Client: The target is glycine cleavage system H protein from Limosilactobacillus: MRELANPWHQEYQGRVVVLSLTTEAQRILGPVEYWDLPEVGAKVVSNQPLIVVMAKWRYTDLTLPVNGTVVARNPRAVGWAERGATDWILRIECN

The starting nanobody is: QVQLVESGGGLVQAGGSLRLSCAASGFTLSNYPVAWFRRAPGKEREFVAAILRPLDITYYADSVKGRFTISRDHAKNTVSLQMNSLRPEDTAVYYCAAGRDVSLDDFDEDDMDYWGQGTRVTVSA

Predicted complex (target, then binder):
Amino acid sequence: MRELANPWHQEYQGRVVVLSLTTEAQRILGPVEYWDLPEVGAKVVSNQPLIVVMAKWRYTDLTLPVNGTVVARNPRAVGWAERGATDWILRIECN
Amino acid sequence: QVQLVESGGGLVQAGGSLRLSCAASGFTLSNYPVAWFRRAPGKEREFVAAILRPLDITYYADSVKGRFTISRDHAKNTVSLQMNSLRPEDTAVYYCAAGRDVSLDDFDEDDMDYWGQGTRVTVSA
């Protein structure tokens, strides 16, 4: 199995980054079934595996690509994920 | 340091039961996917069962489905494998393993980061 490297697509609006899965990450994982995401208000650091994803082909921890504070979570991706919840997952206000 | 220690192995007659336990020191086992693997004499190590987090969803090799049950005890920081209806072909050394990144279609032993030393199970005809 190929290790997930750089699974995050990042779109910046000022200090806020919007995170979604890259196409390659989606292919490796398969349809995501469950997300364990940090809560809104949580402080996050890029070297900690703070996210659990359970998908059709793979279970893994993901690290975040930035340090900051979680300002939003896609409600369709919290817990048992709805299909199509790959358009965005988290918004993080960067340090 | 991180250690995994298996216990509960032994000799049992076919049709019997054993309960294996995996205890962790140096880390919280409920924060990891945990799997049992086994190695029969002269064979390569093979997947037996896994329990994921945070929902404790379980997976089993086809050869043990309906006979084996993997479970967690969060209070004791252990994972157990209840083995019922044992057969001589279940004879093996059983290993507890933990890892953070696990293939769900073939449960590759190379995905595991930590291993116990194993506990021997012998099932006599």
């Amino acid at each position: 199995m190929r290790e997930l490297a750089n699974p995050w697509h990042q779109e910046y609006q000022g200090r806020v980054v919007v995170l979604s899965l890259t196409t390659e990450a989606q292919r490796i994982l398969g349809p995501v079934e469950y997300w364990d995401l940090p809560e809104v208000g949580a402080k996050v650091v890029s070297n900690q595996p703070l996210i659990v994803v359970m998908a059709k082909w793979r279970y893994t921890d993901l690290t975040l690509p930035v340090n900051g504070t979680v300002v939003a979570r896609n409600p369709r991706a919290v817990g048992w994920a709805e299909r199509g919840a790959t358009d965005w997952i988290l918004r993080i206000e960067c340090n | 340091q991180v250690q995994l220690v298996e216990s509960g192995g032994g000799l049992v007659q076919a049709g019997g039961s054993l309960r294996l336990s995996c205890a962790a020191s140096g880390f919280t086992l409920s924060n990891y996917p945990v799997a049992w693997f086994r190695r029969a004499p002269g064979k390569e190590r093979e997947f037996v069962a896994a329990i994921l987090r945070p929902l404790d969803i379980t997976y089993y090799a086809d050869s043990v489905k309906g006979r084996f049950t993997i479970s967690r005890d969060h209070a004791k920081n252990t994972v157990s494998l209840q083995m019922n209806s044992l057969r001589p072909e279940d004879t093996a050394v059983y290993y507890c393993a933990a890892g953070r990144d696990v293939s769900l279609d073939d449960f590759d032993e190379d995905d595991m980061d930590y291993w116990g030393q194993g506990t021997r199970v012998t099932v006599s005809a």

Consultant: All structures and binding effects here are computed, not measured.

Client: Numbering the nanobody sequentially, would asparagine in place of Arg100, leucine in place of Asp101 and tryptophan in place of Val102 hurt how it sticks?

Consultant: Yes, they're predicted to hurt badly, so the parent stays. In CDR3, Arg100 and Asp101 form salt bridges with target Asp61 and Arg58. Losing those may matter, but the variant has no reliable pose to inspect.

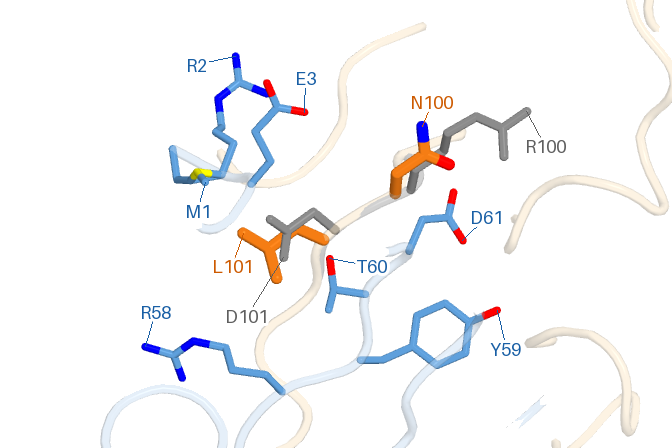
Asparagine in place of Arg100 and leucine in place of Asp101 (old gray, new orange), near target Arg58 and Asp61 (blue). Only one of the repeated predictions is pictured each time, with dashes for its possible hydrogen bonds; a bond that most other predictions lack is treated as absent in the text.

Client: Does arginine in place of Ile57 weaken the interaction?

Consultant: No, the predicted interaction tightens, making this the parent. This CDR2 position trades packing on target Met54 and Trp80 for a salt bridge with Glu33, apparently a worthwhile exchange.

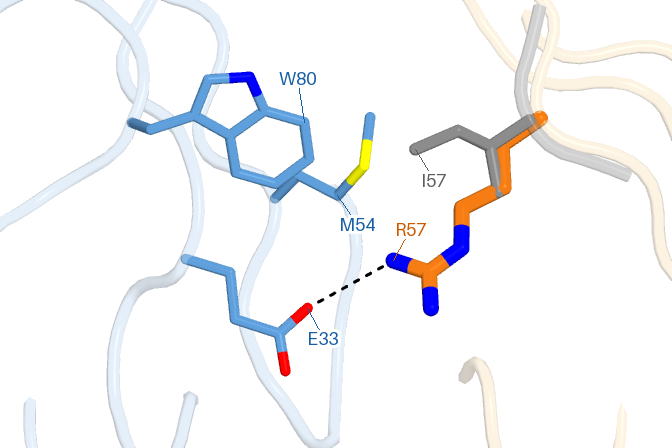
Arginine in place of Ile57, near target Glu33, Met54 and Trp80.

Client: Does isoleucine in place of Leu55 weaken or strengthen binding?

Consultant: It strengthens predicted binding and is kept. Isoleucine still touches target Tyr34 and Trp80 and adds Met54, so its branching probably fits this hydrophobic patch better.

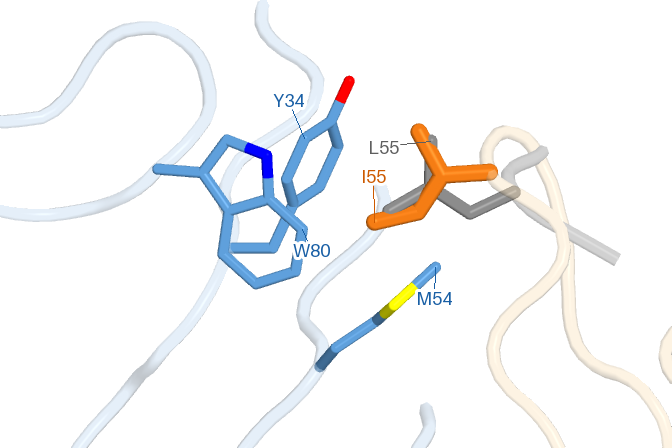
Isoleucine in place of Leu55, near target Tyr34, Met54 and Trp80.

Client: Would asparagine in place of Arg57, tryptophan in place of Val102 and glutamate in place of Asp113 hurt?

Consultant: No, they're expected to help, and all carry forward. Asn57 swaps the bridge to target Glu33 for packing on Met54, Trp102 keeps a backbone hydrogen bond with target Tyr59, and position 113 still makes no lasting contact. Binder Asp101 gains a hydrogen bond to target Thr60, while binder Asp111 loses its bridge to target Arg58. No single edit clearly explains the gain.

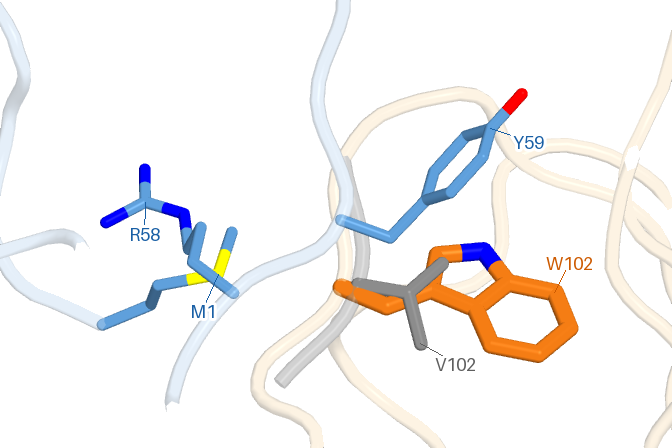
Tryptophan in place of Val102, near target Met1, Arg58 and Tyr59.

Client: Does proline in place of Arg100 weaken the interaction?

Consultant: Yes, sharply in the prediction, so it's dropped. The backbone hydrogen bond with target Asp61 survives, but the salt bridge and packing there vanish, suggesting the side chain matters.

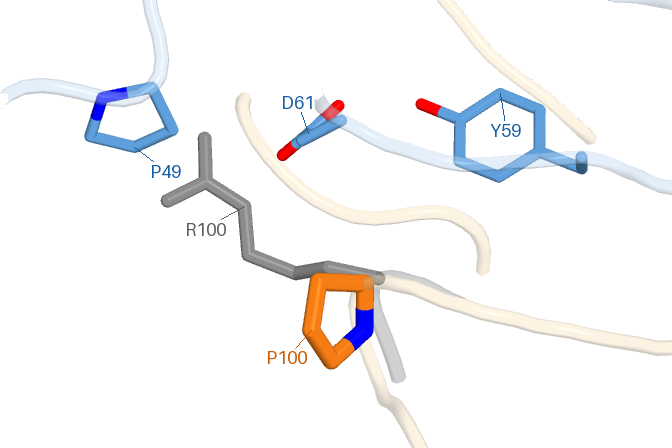
Proline in place of Arg100, near target Asp61.

Client: Does arginine in place of Asn57 weaken or strengthen binding?

Consultant: Neither; predicted binding is steady, and Asn57 stays. Regaining the bridge to target Glu33 seems to balance losing contact with Met54.

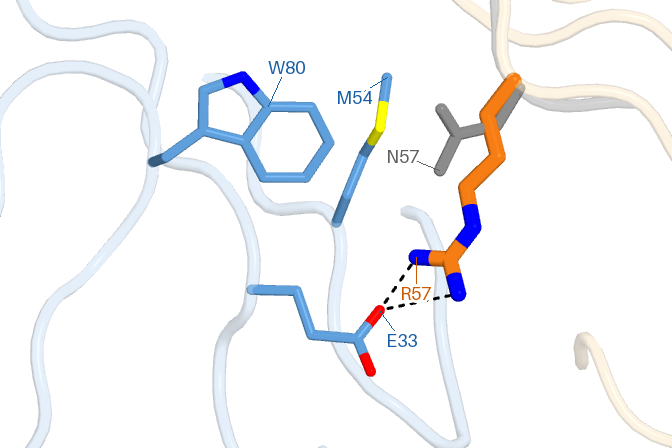
Arginine in place of Asn57, near target Glu33 and Met54.

Client: Would tryptophan in place of Ile55, lysine in place of Arg100 and aspartate in place of Ser103 hurt?

Consultant: Yes, they're predicted to hurt greatly, and none is kept. Tryptophan might crowd the patch Ile55 fits, and lysine might engage target Asp61 less well; Ser103 only grazes the target. Without a dependable pose, the cause stays open.

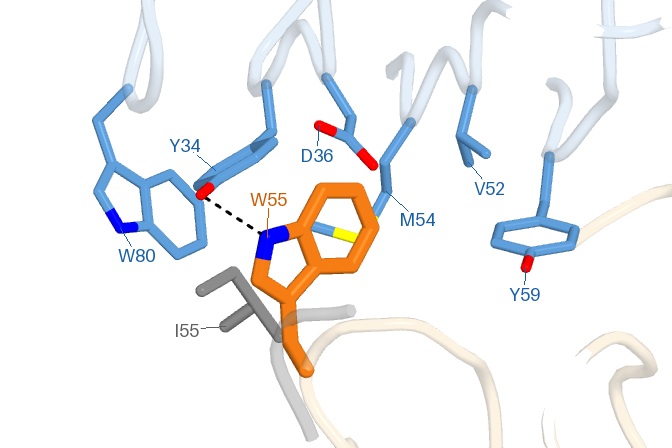
Tryptophan in place of Ile55, near target Tyr34, Met54 and Trp80.

Client: Does isoleucine in place of Trp102 weaken the interaction?

Consultant: No, the modelled interaction is essentially unaffected, and the parent stands. Both residues bond to target Tyr59 backbone to backbone, which probably leaves the side chain fairly free.

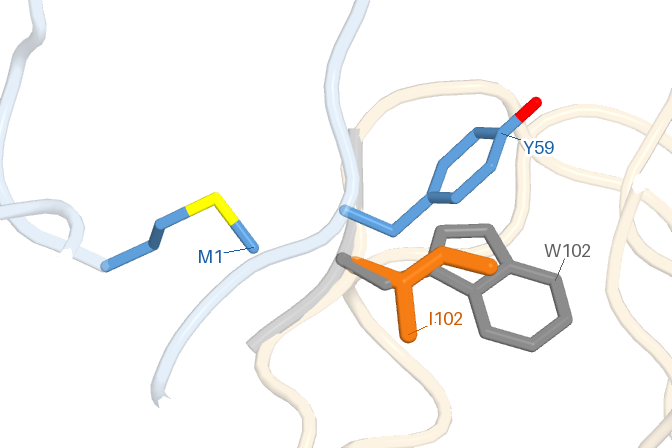
Isoleucine in place of Trp102, near target Met1 and Tyr59.

Client: Do tyrosine in place of Leu52, methionine in place of Arg53 and asparagine in place of Asp101 weaken or strengthen binding?

Consultant: They weaken predicted binding severely and are discarded. Tyr52 loses target Met54, though Met53 keeps the backbone bond to target Tyr59. Neutral Asn101 gives up the salt bridge with target Arg58, and binder Arg100 loses its backbone bond to target Asp61. The blame could be shared.

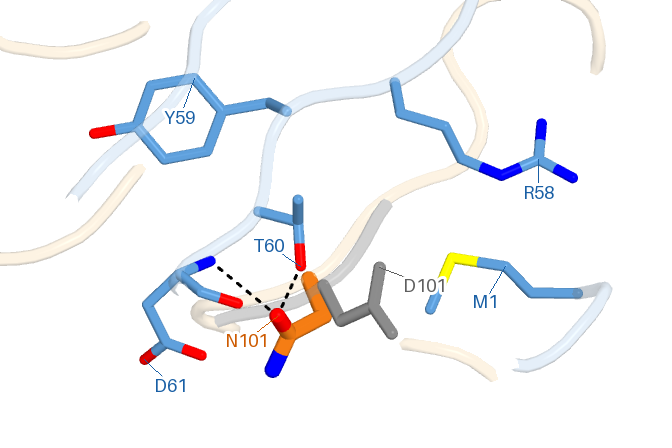
Asparagine in place of Asp101, near target Arg58, Thr60 and Asp61.

Client: Would proline in place of Leu104 hurt?

Consultant: Yes, a large loss is predicted, so leucine stays. Proline has no amide hydrogen, which likely explains the lost backbone bond with target Trp57. Packing on target Tyr59 also goes, as does binder Arg100's backbone bond.

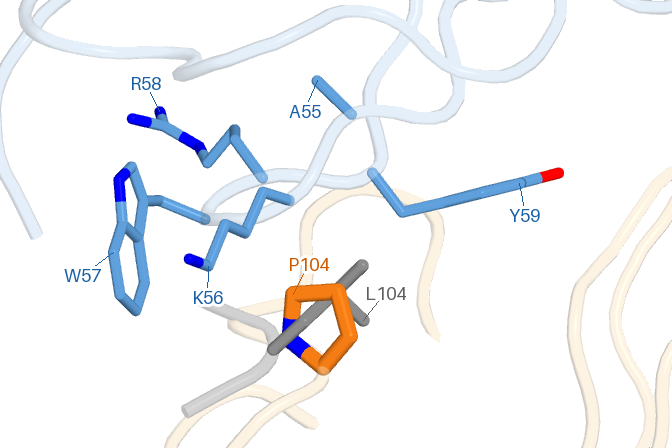
Proline in place of Leu104, near target Trp57, Arg58 and Tyr59.

Client: Do tyrosine in place of Arg53, tryptophan in place of Asp101 and lysine in place of Trp102 weaken the interaction?

Consultant: Yes, the computed interaction is far weaker, and the parent remains. No trustworthy pose emerges, but removing an acid and adding a positive charge near target Arg58 is plausibly unfavorable.

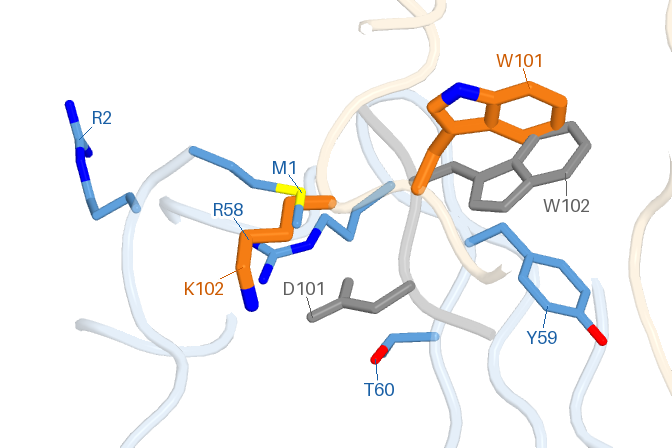
Tryptophan in place of Asp101 and lysine in place of Trp102, laid onto the parent's pose near target Arg58 and Thr60.

Client: Does threonine in place of Asp101 weaken or strengthen binding?

Consultant: It greatly weakens predicted binding and is dropped. Threonine keeps the hydrogen bond to target Thr60 and touches Arg58, but the salt bridge disappears, along with binder Arg100's backbone bond. This lone edit points to the charge as important.

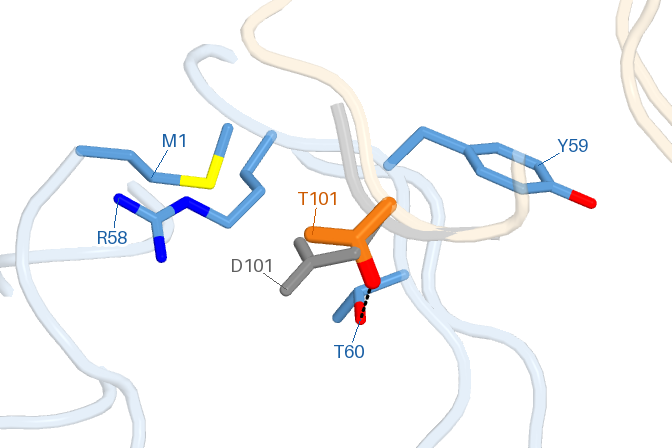
Threonine in place of Asp101, near target Arg58 and Thr60.

Client: Would methionine in place of Leu52, isoleucine in place of Asn57 and tyrosine in place of Asp101 hurt?

Consultant: Yes, they're predicted to hurt, so the parent stays. Met52 keeps leucine's contacts, and Ile57 adds target Trp80. Tyr101 loses the bridge to target Arg58 but reaches Arg2, Glu3 and Asp61. The extra packing may partly compensate.

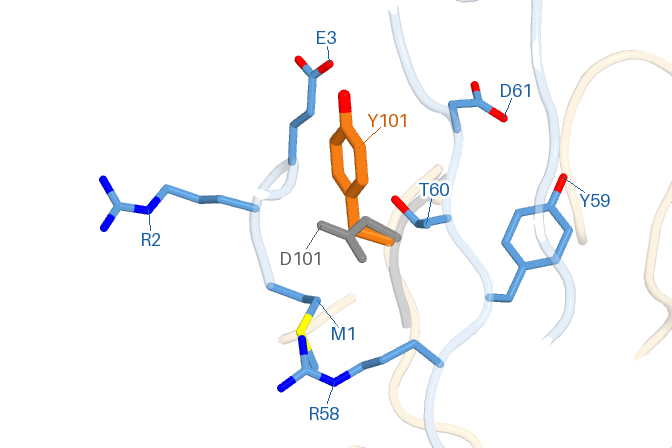
Tyrosine in place of Asp101, near target Arg2, Glu3, Arg58 and Asp61.

Client: Do isoleucine in place of Leu52, glutamate in place of Pro54 and arginine in place of Asn57 weaken the interaction?

Consultant: Yes, heavily in the model, and none is kept. Pro54 rests against target Tyr34, Asp36 and Val52; glutamate puts a negative charge beside that aspartate, probably repelling it. Ile52 loses target Met54 and binder Arg53 loses its backbone bond, although Arg57 bridges to target Glu33.

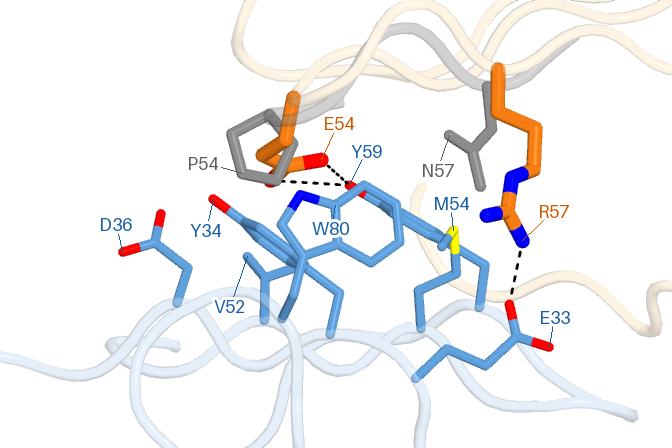
Glutamate in place of Pro54 and arginine in place of Asn57, near target Glu33, Tyr34 and Asp36.

Client: Does tyrosine in place of Arg100 weaken or strengthen binding?

Consultant: It weakens predicted binding, so arginine stays. Tyrosine retains the backbone bond and packing with target Asp61 but cannot form the salt bridge. That packing may be why it costs less than proline.

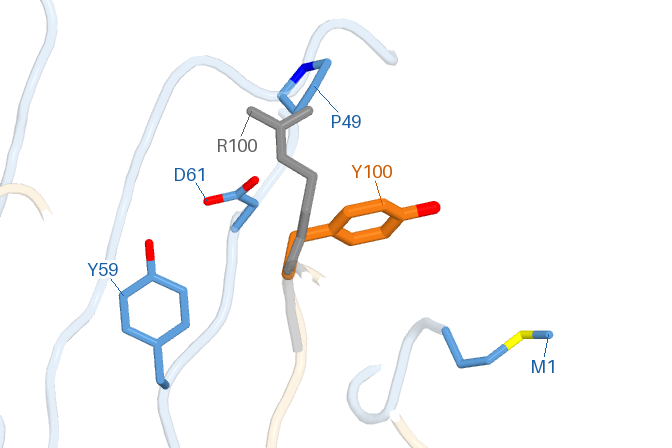
Tyrosine in place of Arg100, near target Pro49 and Asp61.

Client: Would isoleucine in place of Asn57, valine in place of Trp102 and tyrosine in place of Met112 hurt?

Consultant: No, this trial has no real predicted effect, and the parent stands. Ile57 touches target Trp80 instead of Met54, Val102 keeps the backbone bond with target Tyr59, and neither residue at 112 holds a target contact.

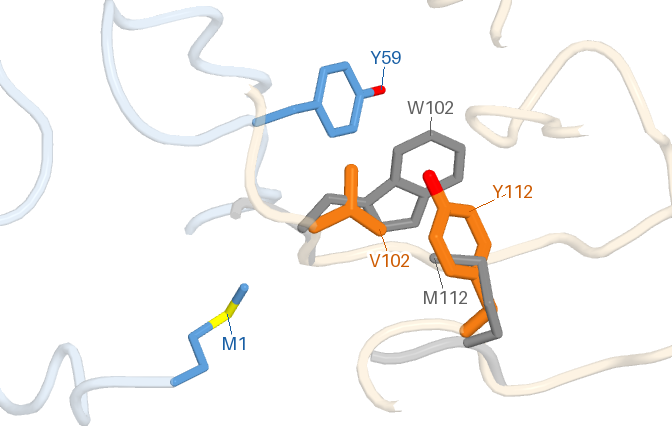
Valine in place of Trp102 and tyrosine in place of Met112, with target Met1 and Tyr59.

Client: Which design comes out best?

Consultant: The one with isoleucine in place of Leu55, asparagine in place of Ile57, tryptophan in place of Val102 and glutamate in place of Asp113. Its interface is confidently modelled, and its predicted binding is far better than the start's: QVQLVESGGGLVQAGGSLRLSCAASGFTLSNYPVAWFRRAPGKEREFVAAILRPIDNTYYADSVKGRFTISRDHAKNTVSLQMNSLRPEDTAVYYCAAGRDWSLDDFDEDDMEYWGQGTRVTVSA

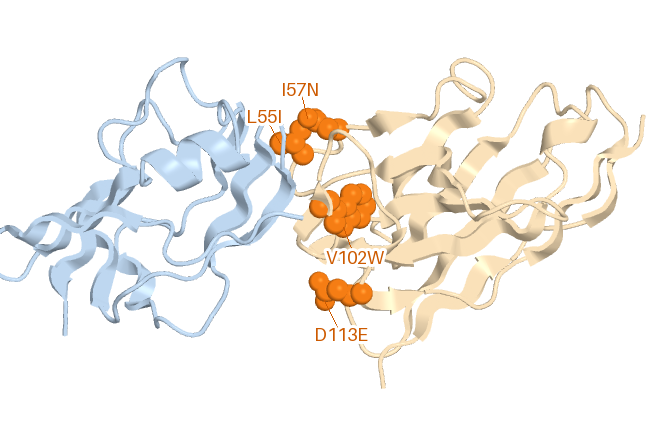
The final complex, with the target pale blue, the binder pale orange and side chains differing from the start as orange spheres.

Client: What does this target want from a binder?

Consultant: The predictions favor a CDR3 whose backbone at 100, 102 and 104 pairs with target Asp61, Tyr59 and Trp57, with binder Arg100 and Asp101 matching the charges of target Asp61 and Arg58. In CDR2, they favor compact nonpolar residues: Ile55 against target Tyr34, Met54 and Trp80, and probably Leu52 and Pro54 alongside. Binder positions 57 and 102 tolerate quite different side chains. The predictions argue against neutralizing 100 or 101, against proline at 100 or 104 and, less certainly, against an acid at 54 or a bulky ring at 55.